Interviewer: What chemical problem does this site pose?

Designer: The target, an alphaproteobacterial methylated-DNA--[protein]-cysteine S-methyltransferase, mixes charged loops and exposed backbone with hydrophobic side chains, and an 87-residue minibinder has to suit both. All structures and binding effects here are computed estimates, untested by experiment.

Interviewer: The target sequence is: MIAVSSRSHLHLLEFIDRKGLPSELKRLQITLKERIGIGRLPPSEQAAEELSHYFAARSSLFQTPLALSGSPFTQQVWHALRQIPAGETRSYSEVAREIGRPQATRAVARANGANQIALMIPCHRVIGADGSLTGYGGGLWRKQRLIEIERKLKERHQDQANGISA

The starting binder is: GSSDEDDDDPYYYNLNTPKGVERWMEEVEEYLGDDPELVKKLREAEEEFKRAAEEKGPAAAYNRGSRDMQIFLEKVMYLLLKKLARQ

The two are predicted to dock like this:
């Protein structure tokens, strides 16, 4: 994954196989002009540590400070996404209802696809109302893998809470 | 299958297939553009990966979690960041 940050906040976190990533890097360079860090600033180092624990299925906790740019509506959607626990999913219409905008399902989907901070804003936890992985931001194989990691994390915590250990 | 559903992903290249890697490399090479040093290094990284795929079999190398794929991704990431820093 590639991370772009200022000294205080993470601005981008994305897989390098994302279609159009080069255009996003160029846009961030224009927007930030002087403050792009190549993975060595404190927010990027914190993100790398948190991602290491996540991919090991040990923790889904992300405390890295995020720079969220978008309309008030888009930020409201992203905030709602961040409240979805690992191991759970929501439909686009459920998210729209949760933010008090039950008629805004398509606008929620657009905001979900505009996410530039993968995993920490968990757009992969929003799926079709029928349980399908189609019509969402992120690749099918990646979305399925991320859901599987989060299921393993949830099962590990349930086994520990019940006193079951391998 | 009769269709290549991996090509229908709107957001990510499918790096579990040789075709997906080829398409990804086309976009990356276009971005590196007129920087012949970076383009050369990209082609070298791709050749190293393809050589590993021939030695170990495509299924072992064209796996997002494989060591060979991880090394390849890190090299590509370095080249993207180096291009960005030069602009």
């Amino acid at each position: 994954m590639i991370a772009v940050s200022s000294r205080s906040h993470l601005h981008l976190l994305e897989f390098i196989d994302r279609k159009g990533l080069p255009s996003e890097l160029k846009r961030l360079q224009i927007t930030l002009k002087e403050r792009i860090g190549i993975g060595r600033l404190p927010p990027s180092e914190q993100a790398a540590e948190e991602l290491s624990h996540y991919f090991a299925a040990r923790s889904s906790l992300f405390q890295t400070p995020l720079a969220l740019s978008g309309s008030p509506f888009t930020q409201q959607v992203w905030h709602a996404l961040r409240q979805i626990p690992a191991g759970e999913t929501r439909s686009y219409s459920e998210v729209a209802r949760e933010i008090g905008r039950p008629q805004a399902t398509r606008a929620v989907a657009r905001a979900n696809g505009a996410n530039q901070i993968a995993l920490m804003i968990p757009c992969h936890r929003v799926i079709g109302a029928d349980g399908s992985l189609t019509g969402y931001g992120g690749g099918l194989w990646r979305k399925q893998r991320l859901i599987e990691i989060e299921r393993k994390l949830k099962e590990r915590h349930q086994d520990q809470a019940n006193g079951i250990s391998a | 299958g009769s269709s290549d559903e991996d090509d229908d992903d709107p957001y990510y290249y499918n790096l579990n297939t040789p075709k997906g890697v080829e398409r990804w490399m086309e976009e990356v090479e276009e971005y590196l553009g007129d920087d012949p040093e970076l383009v050369k290094k990209l082609r070298e990284a791709e050749e190293e990966f393809k050589r590993a795929a021939e030695e170990k079999g495509p299924a072992a190398a064209y796996n997002r979690g494989s060591r060979d794929m991880q090394i390849f991704l890190e090299k590509v990431m370095y080249l993207l960041l180096k291009k960005l820093a030069r602009q």

Each step mutates the incumbent, the best design so far. Binder Asp9 hydrogen-bonds through its backbone to target Lys19, while Arg64 salt-bridges target Asp17 and touches Trp141, close to Arg142. Predict the consequence of D9G+R64Y.

Designer: Probably stronger engagement, so this becomes the incumbent. Gly9 keeps the backbone bond, Tyr64 hydrogen-bonds to Asp17 and still meets Trp141, and binder Asp8 gains a salt bridge to Lys19. Removing a positive charge near Arg142 may help, though neither mutation is isolated.

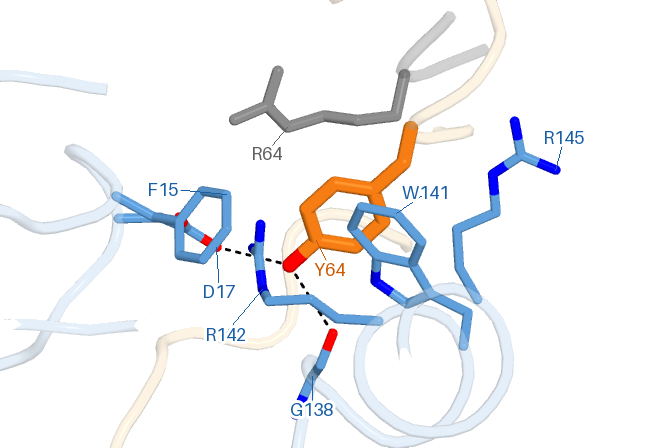
R64Y near target Asp17, Trp141 and Arg142, with the old side chain gray, the new one orange and target residues blue. Each close-up shows one of several predicted models, with close polar atoms joined by dashes; the text counts only contacts that most of the models share.

Interviewer: Binder Tyr11 and Tyr13 pair backbones with target Lys19 and Asp17, Glu27 hydrogen-bonds to target Gly20's backbone, and Arg86 has no steady partner. Rate Y11M+Y13A+E27A+R86Q.

Designer: Very harmful, most likely. No reliable bound arrangement emerges, so contacts cannot say which mutation is responsible.

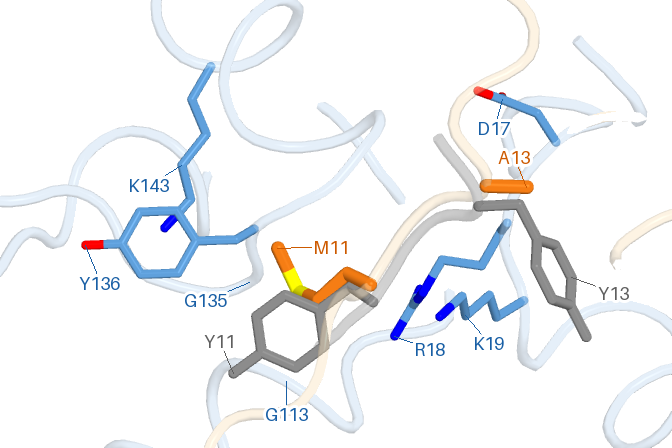
Y11M+Y13A near target Asp17, Arg18, Lys19 and Tyr136.

Interviewer: Binder Asp8 and Tyr13 both touch target Lys19. What happens to binding with D8S+Y13L?

Designer: It likely falls sharply, and the model cannot place the binder with confidence. Tyr13's ring may support the backbone pairing by lying against lysine's hydrocarbon stem.

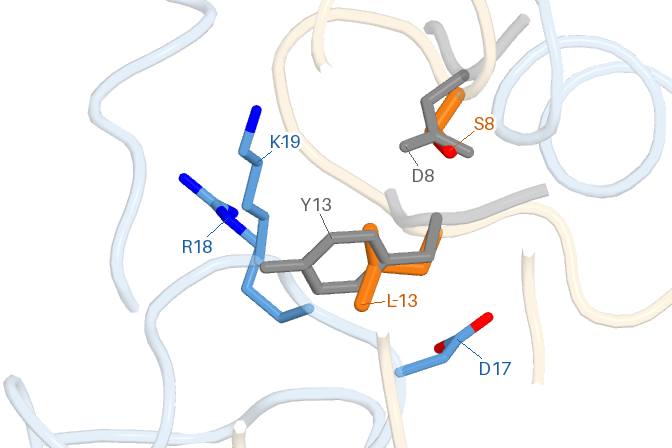
D8S+Y13L near target Asp17, Arg18 and Lys19.

Interviewer: At those same Lys19 contacts, true or false: D8I+Y13K binds less tightly than the incumbent.

Designer: True, far less tightly by prediction, with no dependable pose. Lys13 could repel target Lys19, but losing the ring is the common thread.

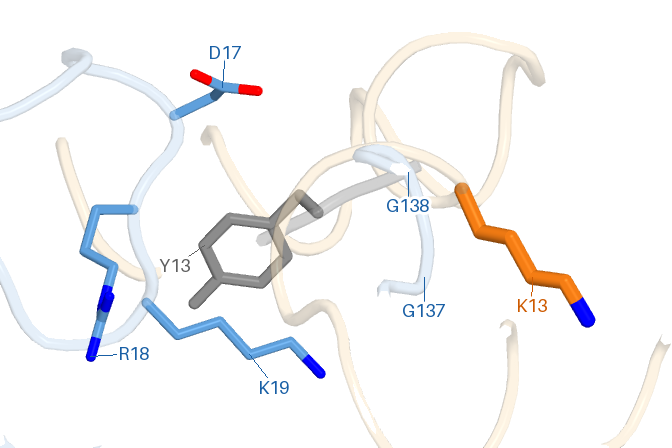
Y13K, laid onto the earlier design's pose, near target Asp17 and Lys19.

Interviewer: Binder Tyr64 meets target Asp17 and Trp141, and Leu80 grazes target Ile16 and Leu21. What is the expected outcome of Y64L+L80K?

Designer: Probably much diminished binding, with the complex left uncertain. Leucine may suit Trp141 less than a flat side chain does, or Lys80 may bring charge too near hydrophobic residues.

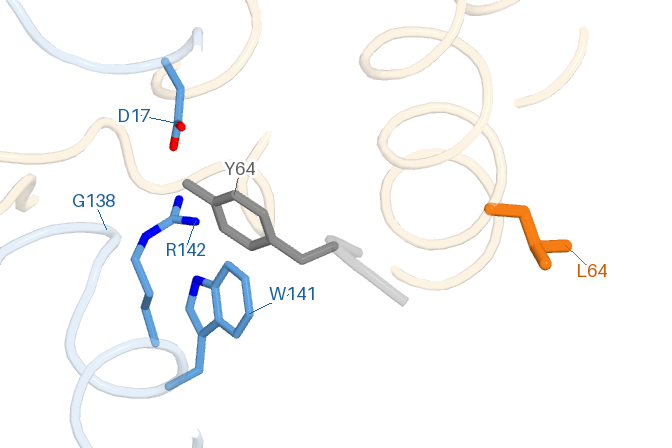
Y64L, laid onto the earlier design's pose, near target Asp17 and Trp141.

Interviewer: Binder Tyr11, Leu15, Glu27 and Leu84 touch target Arg18, Asp17, Pro22 and Leu25, respectively. Predict the consequence of Y11L+L15E+E27S+L84T.

Designer: Probably far weaker engagement, without a credible docking. Glu15 could repel Asp17, and Ser27 may be too short to reach target Gly20.

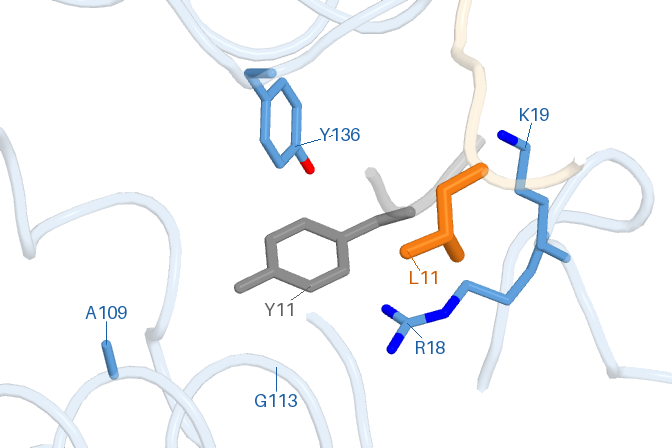
Y11L, laid onto the earlier design's pose, near target Arg18 and Tyr136.

Interviewer: Binder Tyr13, Tyr31 and Val76 rest against target Lys19, Pro22 and Ile16, while Arg86 is unengaged. Rate Y13K+Y31Q+V76T+R86N.

Designer: Strongly harmful, most likely, and the placement is again unreliable. Tyr13 is lost once more, and making hydrophobic contacts polar may add to the cost.

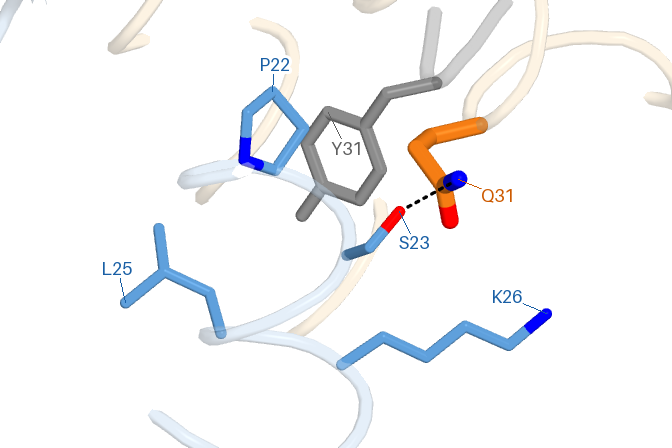
Y31Q near target Pro22, Leu25 and Lys26.

Interviewer: Binder Val76 touches target Ile16, and Leu81 touches target Ile2 and Ile38. What happens with V76M+L81A?

Designer: Binding likely stays put, so the incumbent stands. Both new residues only skim those partners, while binder Tyr11 gains a backbone bond to target Arg18. Close packing here seems dispensable.

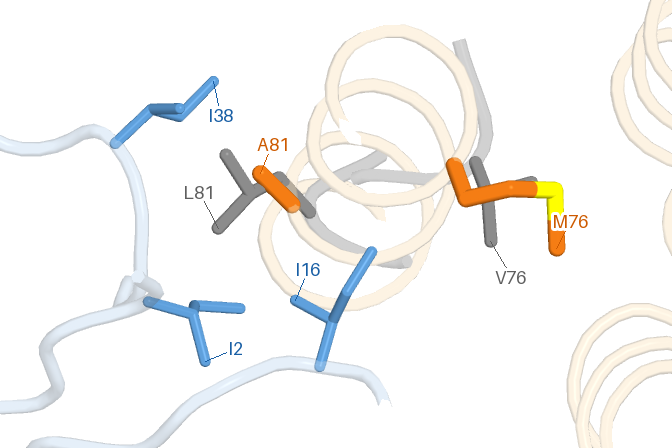
V76M+L81A near target Ile2, Ile16 and Ile38.

Interviewer: Binder Gly9 bonds through its backbone to target Lys19, and Lys41 has no steady contact. True or false: G9D+K41Q binds less tightly.

Designer: False; predicted binding is roughly equal, and neither is kept. Asp9 adds a hydrogen bond to target Gly137's backbone, but binder Asp8 loses its salt bridge, perhaps an even trade.

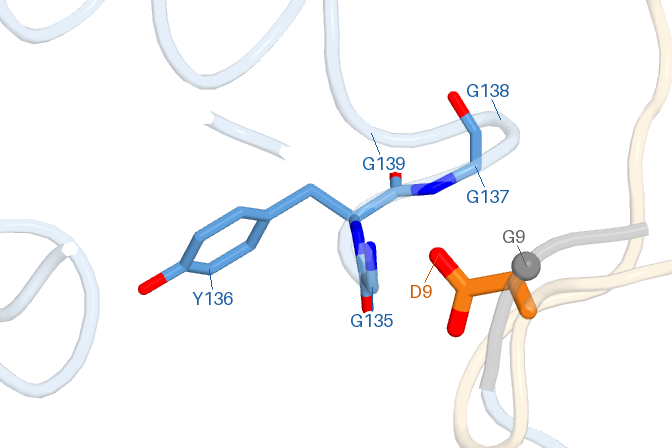
G9D near target Tyr136, Gly137 and Gly138.

Interviewer: Binder Tyr31 lies against target Pro22, and Leu80 brushes target Ile16 and Leu21. What is expected of Y31L+L80V?

Designer: Probably diminished binding. Leu31 still meets Pro22 and Val80 grazes target Leu25, but binder Val76 and Leu84 lose target Ile16 and Gln29, respectively. The smaller side chains may seat the helices less well.

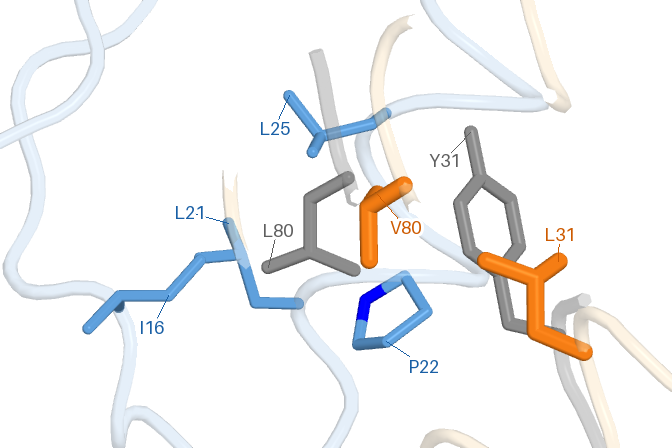
Y31L+L80V near target Ile16, Leu21, Pro22 and Leu25.

Interviewer: Binder Val76 contacts target Ile16, and Gln87 contacts target Gln29. Predict the consequence of V76I+Q87N.

Designer: Probably no change in engagement, so the incumbent stays. These conservative swaps preserve both contacts, and Asn87's new backbone bond to Gln29 brings no evident gain.

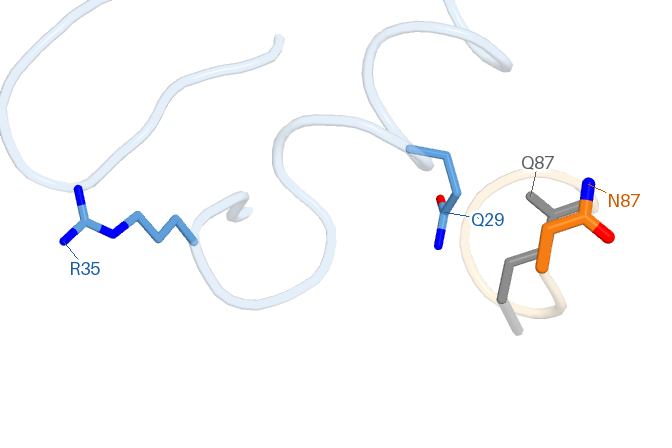
Q87N near target Gln29 and Arg35.

Interviewer: Binder Pro10 touches target Gly135 and Tyr136, and Tyr12 hydrogen-bonds to target Glu14 while lying against Phe15, Asp17 and Arg18. Leu80 skims target Ile16, and Gln87 meets target Gln29. Rate P10D+Y12D+L80M+Q87M.

Designer: Very harmful, most likely, with no trustworthy complex. Replacing Tyr12's broad ring with a negative charge near Glu14 and Asp17 is a plausible cause.

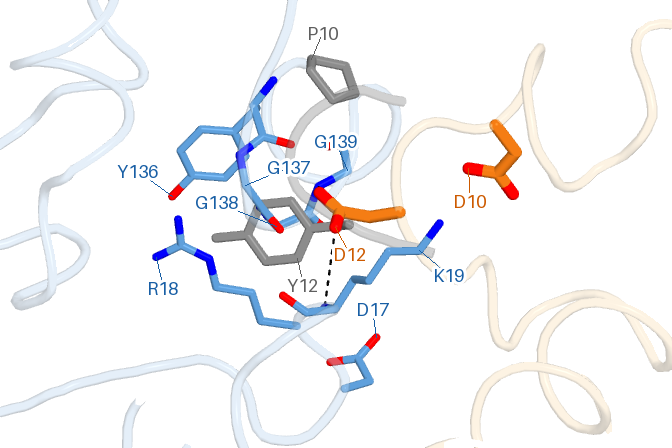
P10D+Y12D near target Asp17, Arg18 and Tyr136.

Interviewer: Binder Glu27 bonds to target Gly20, while Leu73, Leu81 and Leu84 touch target Ile16, Ile2 and Leu25. What happens with E27L+L73M+L81F+L84M?

Designer: Binding likely drops steeply, and no pose is convincing. Leu27's side chain cannot hydrogen-bond, though the reshaped hydrophobic face could also be responsible.

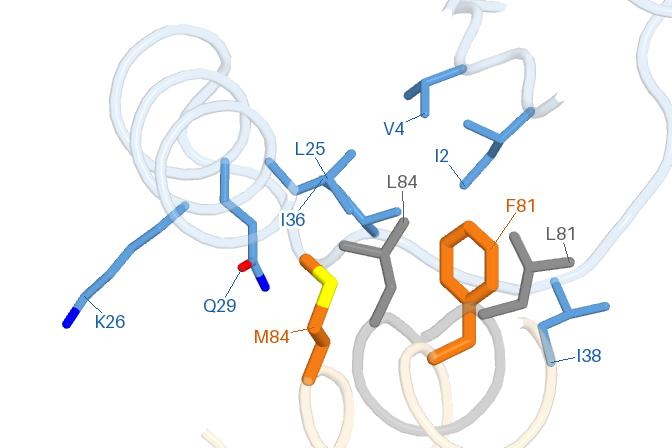
L81F+L84M near target Ile2, Leu25, Gln29 and Ile38.

Interviewer: Binder Pro10 and Tyr11 both touch target Tyr136, Val76 meets target Ile16, and Arg86 is free. True or false: P10I+Y11W+V76I+R86S binds less tightly.

Designer: False; modelled binding is about equal, and nothing carries forward. Trp11 keeps the backbone pairing with target Lys19 and reaches Asn112 and Cys123. That may offset Ile10's faint contacts and those lost by binder Asp8 and Gln87.

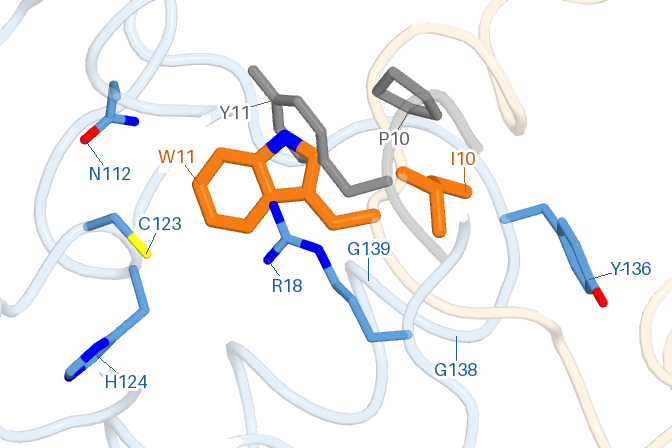
P10I+Y11W near target Arg18, Asn112, Cys123 and Tyr136.

Interviewer: Binder Asn16 grazes target Trp141, Met77 touches target Ile16, and Glu55 and Gly65 have no steady partners. What is expected of N16D+E55A+G65D+M77A?

Designer: Probably improved binding, making this the incumbent. Asp65 salt-bridges target Arg145, Ala77 still reaches Ile16, and binder Asp16 and Ala55 make no lasting contact. The new charge pair may outweigh binder Trp24 losing its packing against Ile16 and Tyr64 its bond to target Asp17, but no mutation is isolated.

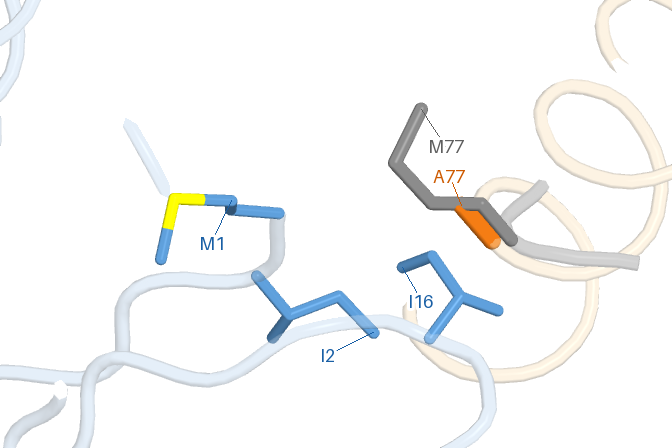
M77A near target Met1, Ile2 and Ile16.

Interviewer: Binder Tyr11 now lies against target Arg18 and Gly113, and Glu27 still bonds to target Gly20. Predict the consequence of Y11F+E27L.

Designer: Probably far weaker engagement. Phe11 keeps tyrosine's contacts, whereas Leu27 touches target Pro22 but loses the hydrogen bond. Binder Tyr12 also loses target Glu14, though Trp24 regains its packing with target Ile16. I suspect Glu27, since every variant replacing it fares badly.

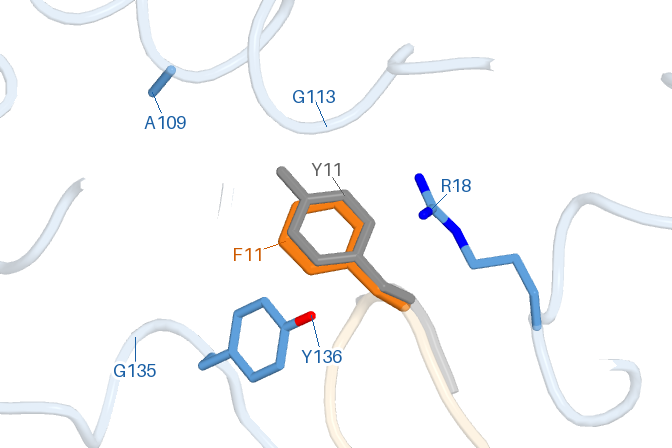
Y11F near target Arg18, Gly113 and Tyr136.

Interviewer: Binder Asp8 and Gly9 hold target Lys19, Tyr64 touches target Trp141, and Asp65 pairs with target Arg145. Rate D8N+G9N+Y64R+D65G.

Designer: Harmful, most likely. Arg64 still meets Trp141, and Asn9 adds a bond to target Gly137, but the salt bridges from positions 8 and 65 disappear. Shedding negative charge while adding arginine probably suits this basic surface poorly.

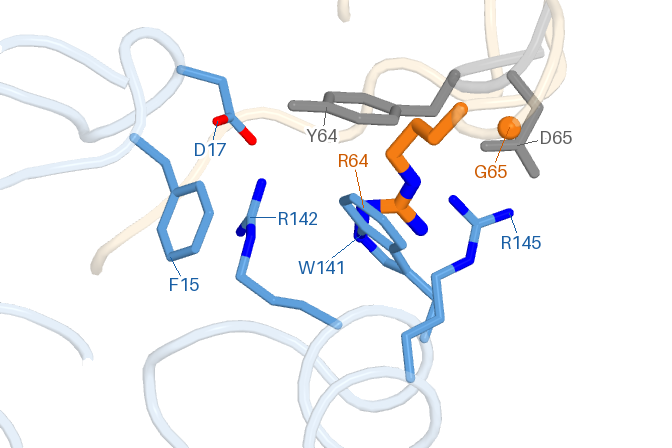
Y64R+D65G near target Trp141, Arg142 and Arg145.

Interviewer: Binder Tyr11 touches target Arg18 and Gly113 and pairs backbones with Lys19, while Val28 has no steady contact. What happens with Y11T+V28I?

Designer: Binding likely goes up, and both are kept. Thr11 retains the pairing and touches target Gly137, while Ile28 brushes target Pro22. Binder Pro10 now meets target Arg18, Gly113 and Cys123, although Asp8 and Gly9 release Lys19. The smaller threonine may let the loop resettle, but Ile28 could contribute too.

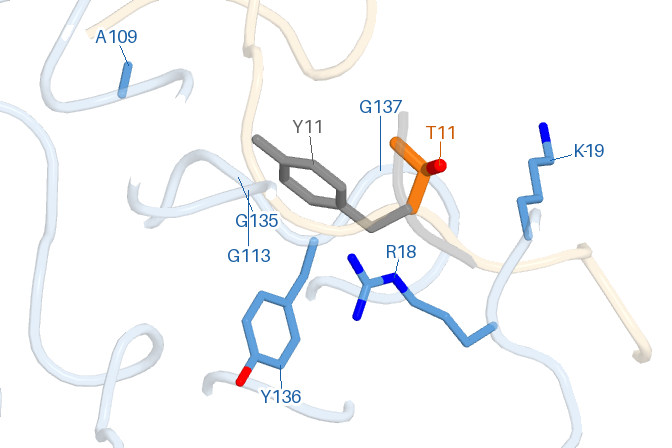
Y11T near target Arg18, Lys19, Gly113 and Gly137.

Interviewer: Which design is best overall?

Designer: That last one, D9G+Y11T+N16D+V28I+E55A+R64Y+G65D+M77A, has a confidently modelled interface and is predicted to bind far better than the start.

Its sequence is: GSSDEDDDGPTYYNLDTPKGVERWMEEIEEYLGDDPELVKKLREAEEEFKRAAEAKGPAAAYNYDSRDMQIFLEKVAYLLLKKLARQ

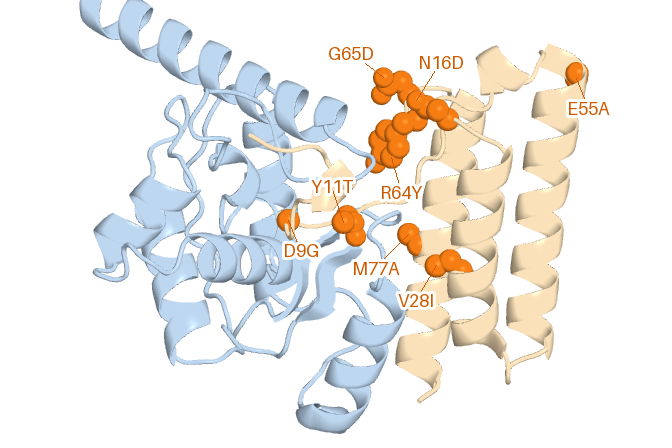
The final complex, with the target pale blue, the binder pale orange and side chains that differ from the start as orange spheres.

Interviewer: What does this target want from a binder?

Designer: The predictions favor a loop at binder positions 10 to 13 that pairs backbones with target Asp17, Lys19, Tyr136 and Gly137. They favor keeping Pro10 and the rings of Tyr12 and Tyr13, while position 11 accepts bulky tryptophan and appears in the best design as threonine.

Elsewhere on the binder, they favor Glu27 bonding to target Gly20's backbone, Tyr31 against target Pro22, Tyr64 against target Trp141, and an acid at 65 facing target Arg145. Positions 73 to 84 should present a hydrophobic face to target Ile2, Ile16 and Leu25, with some freedom of size at 76, 77 and 81.

They disfavor replacing Tyr12, Tyr13 or Glu27, making that face polar, and adding positive charge near target Arg142. Because these mutations come in groups, each preference remains an inference.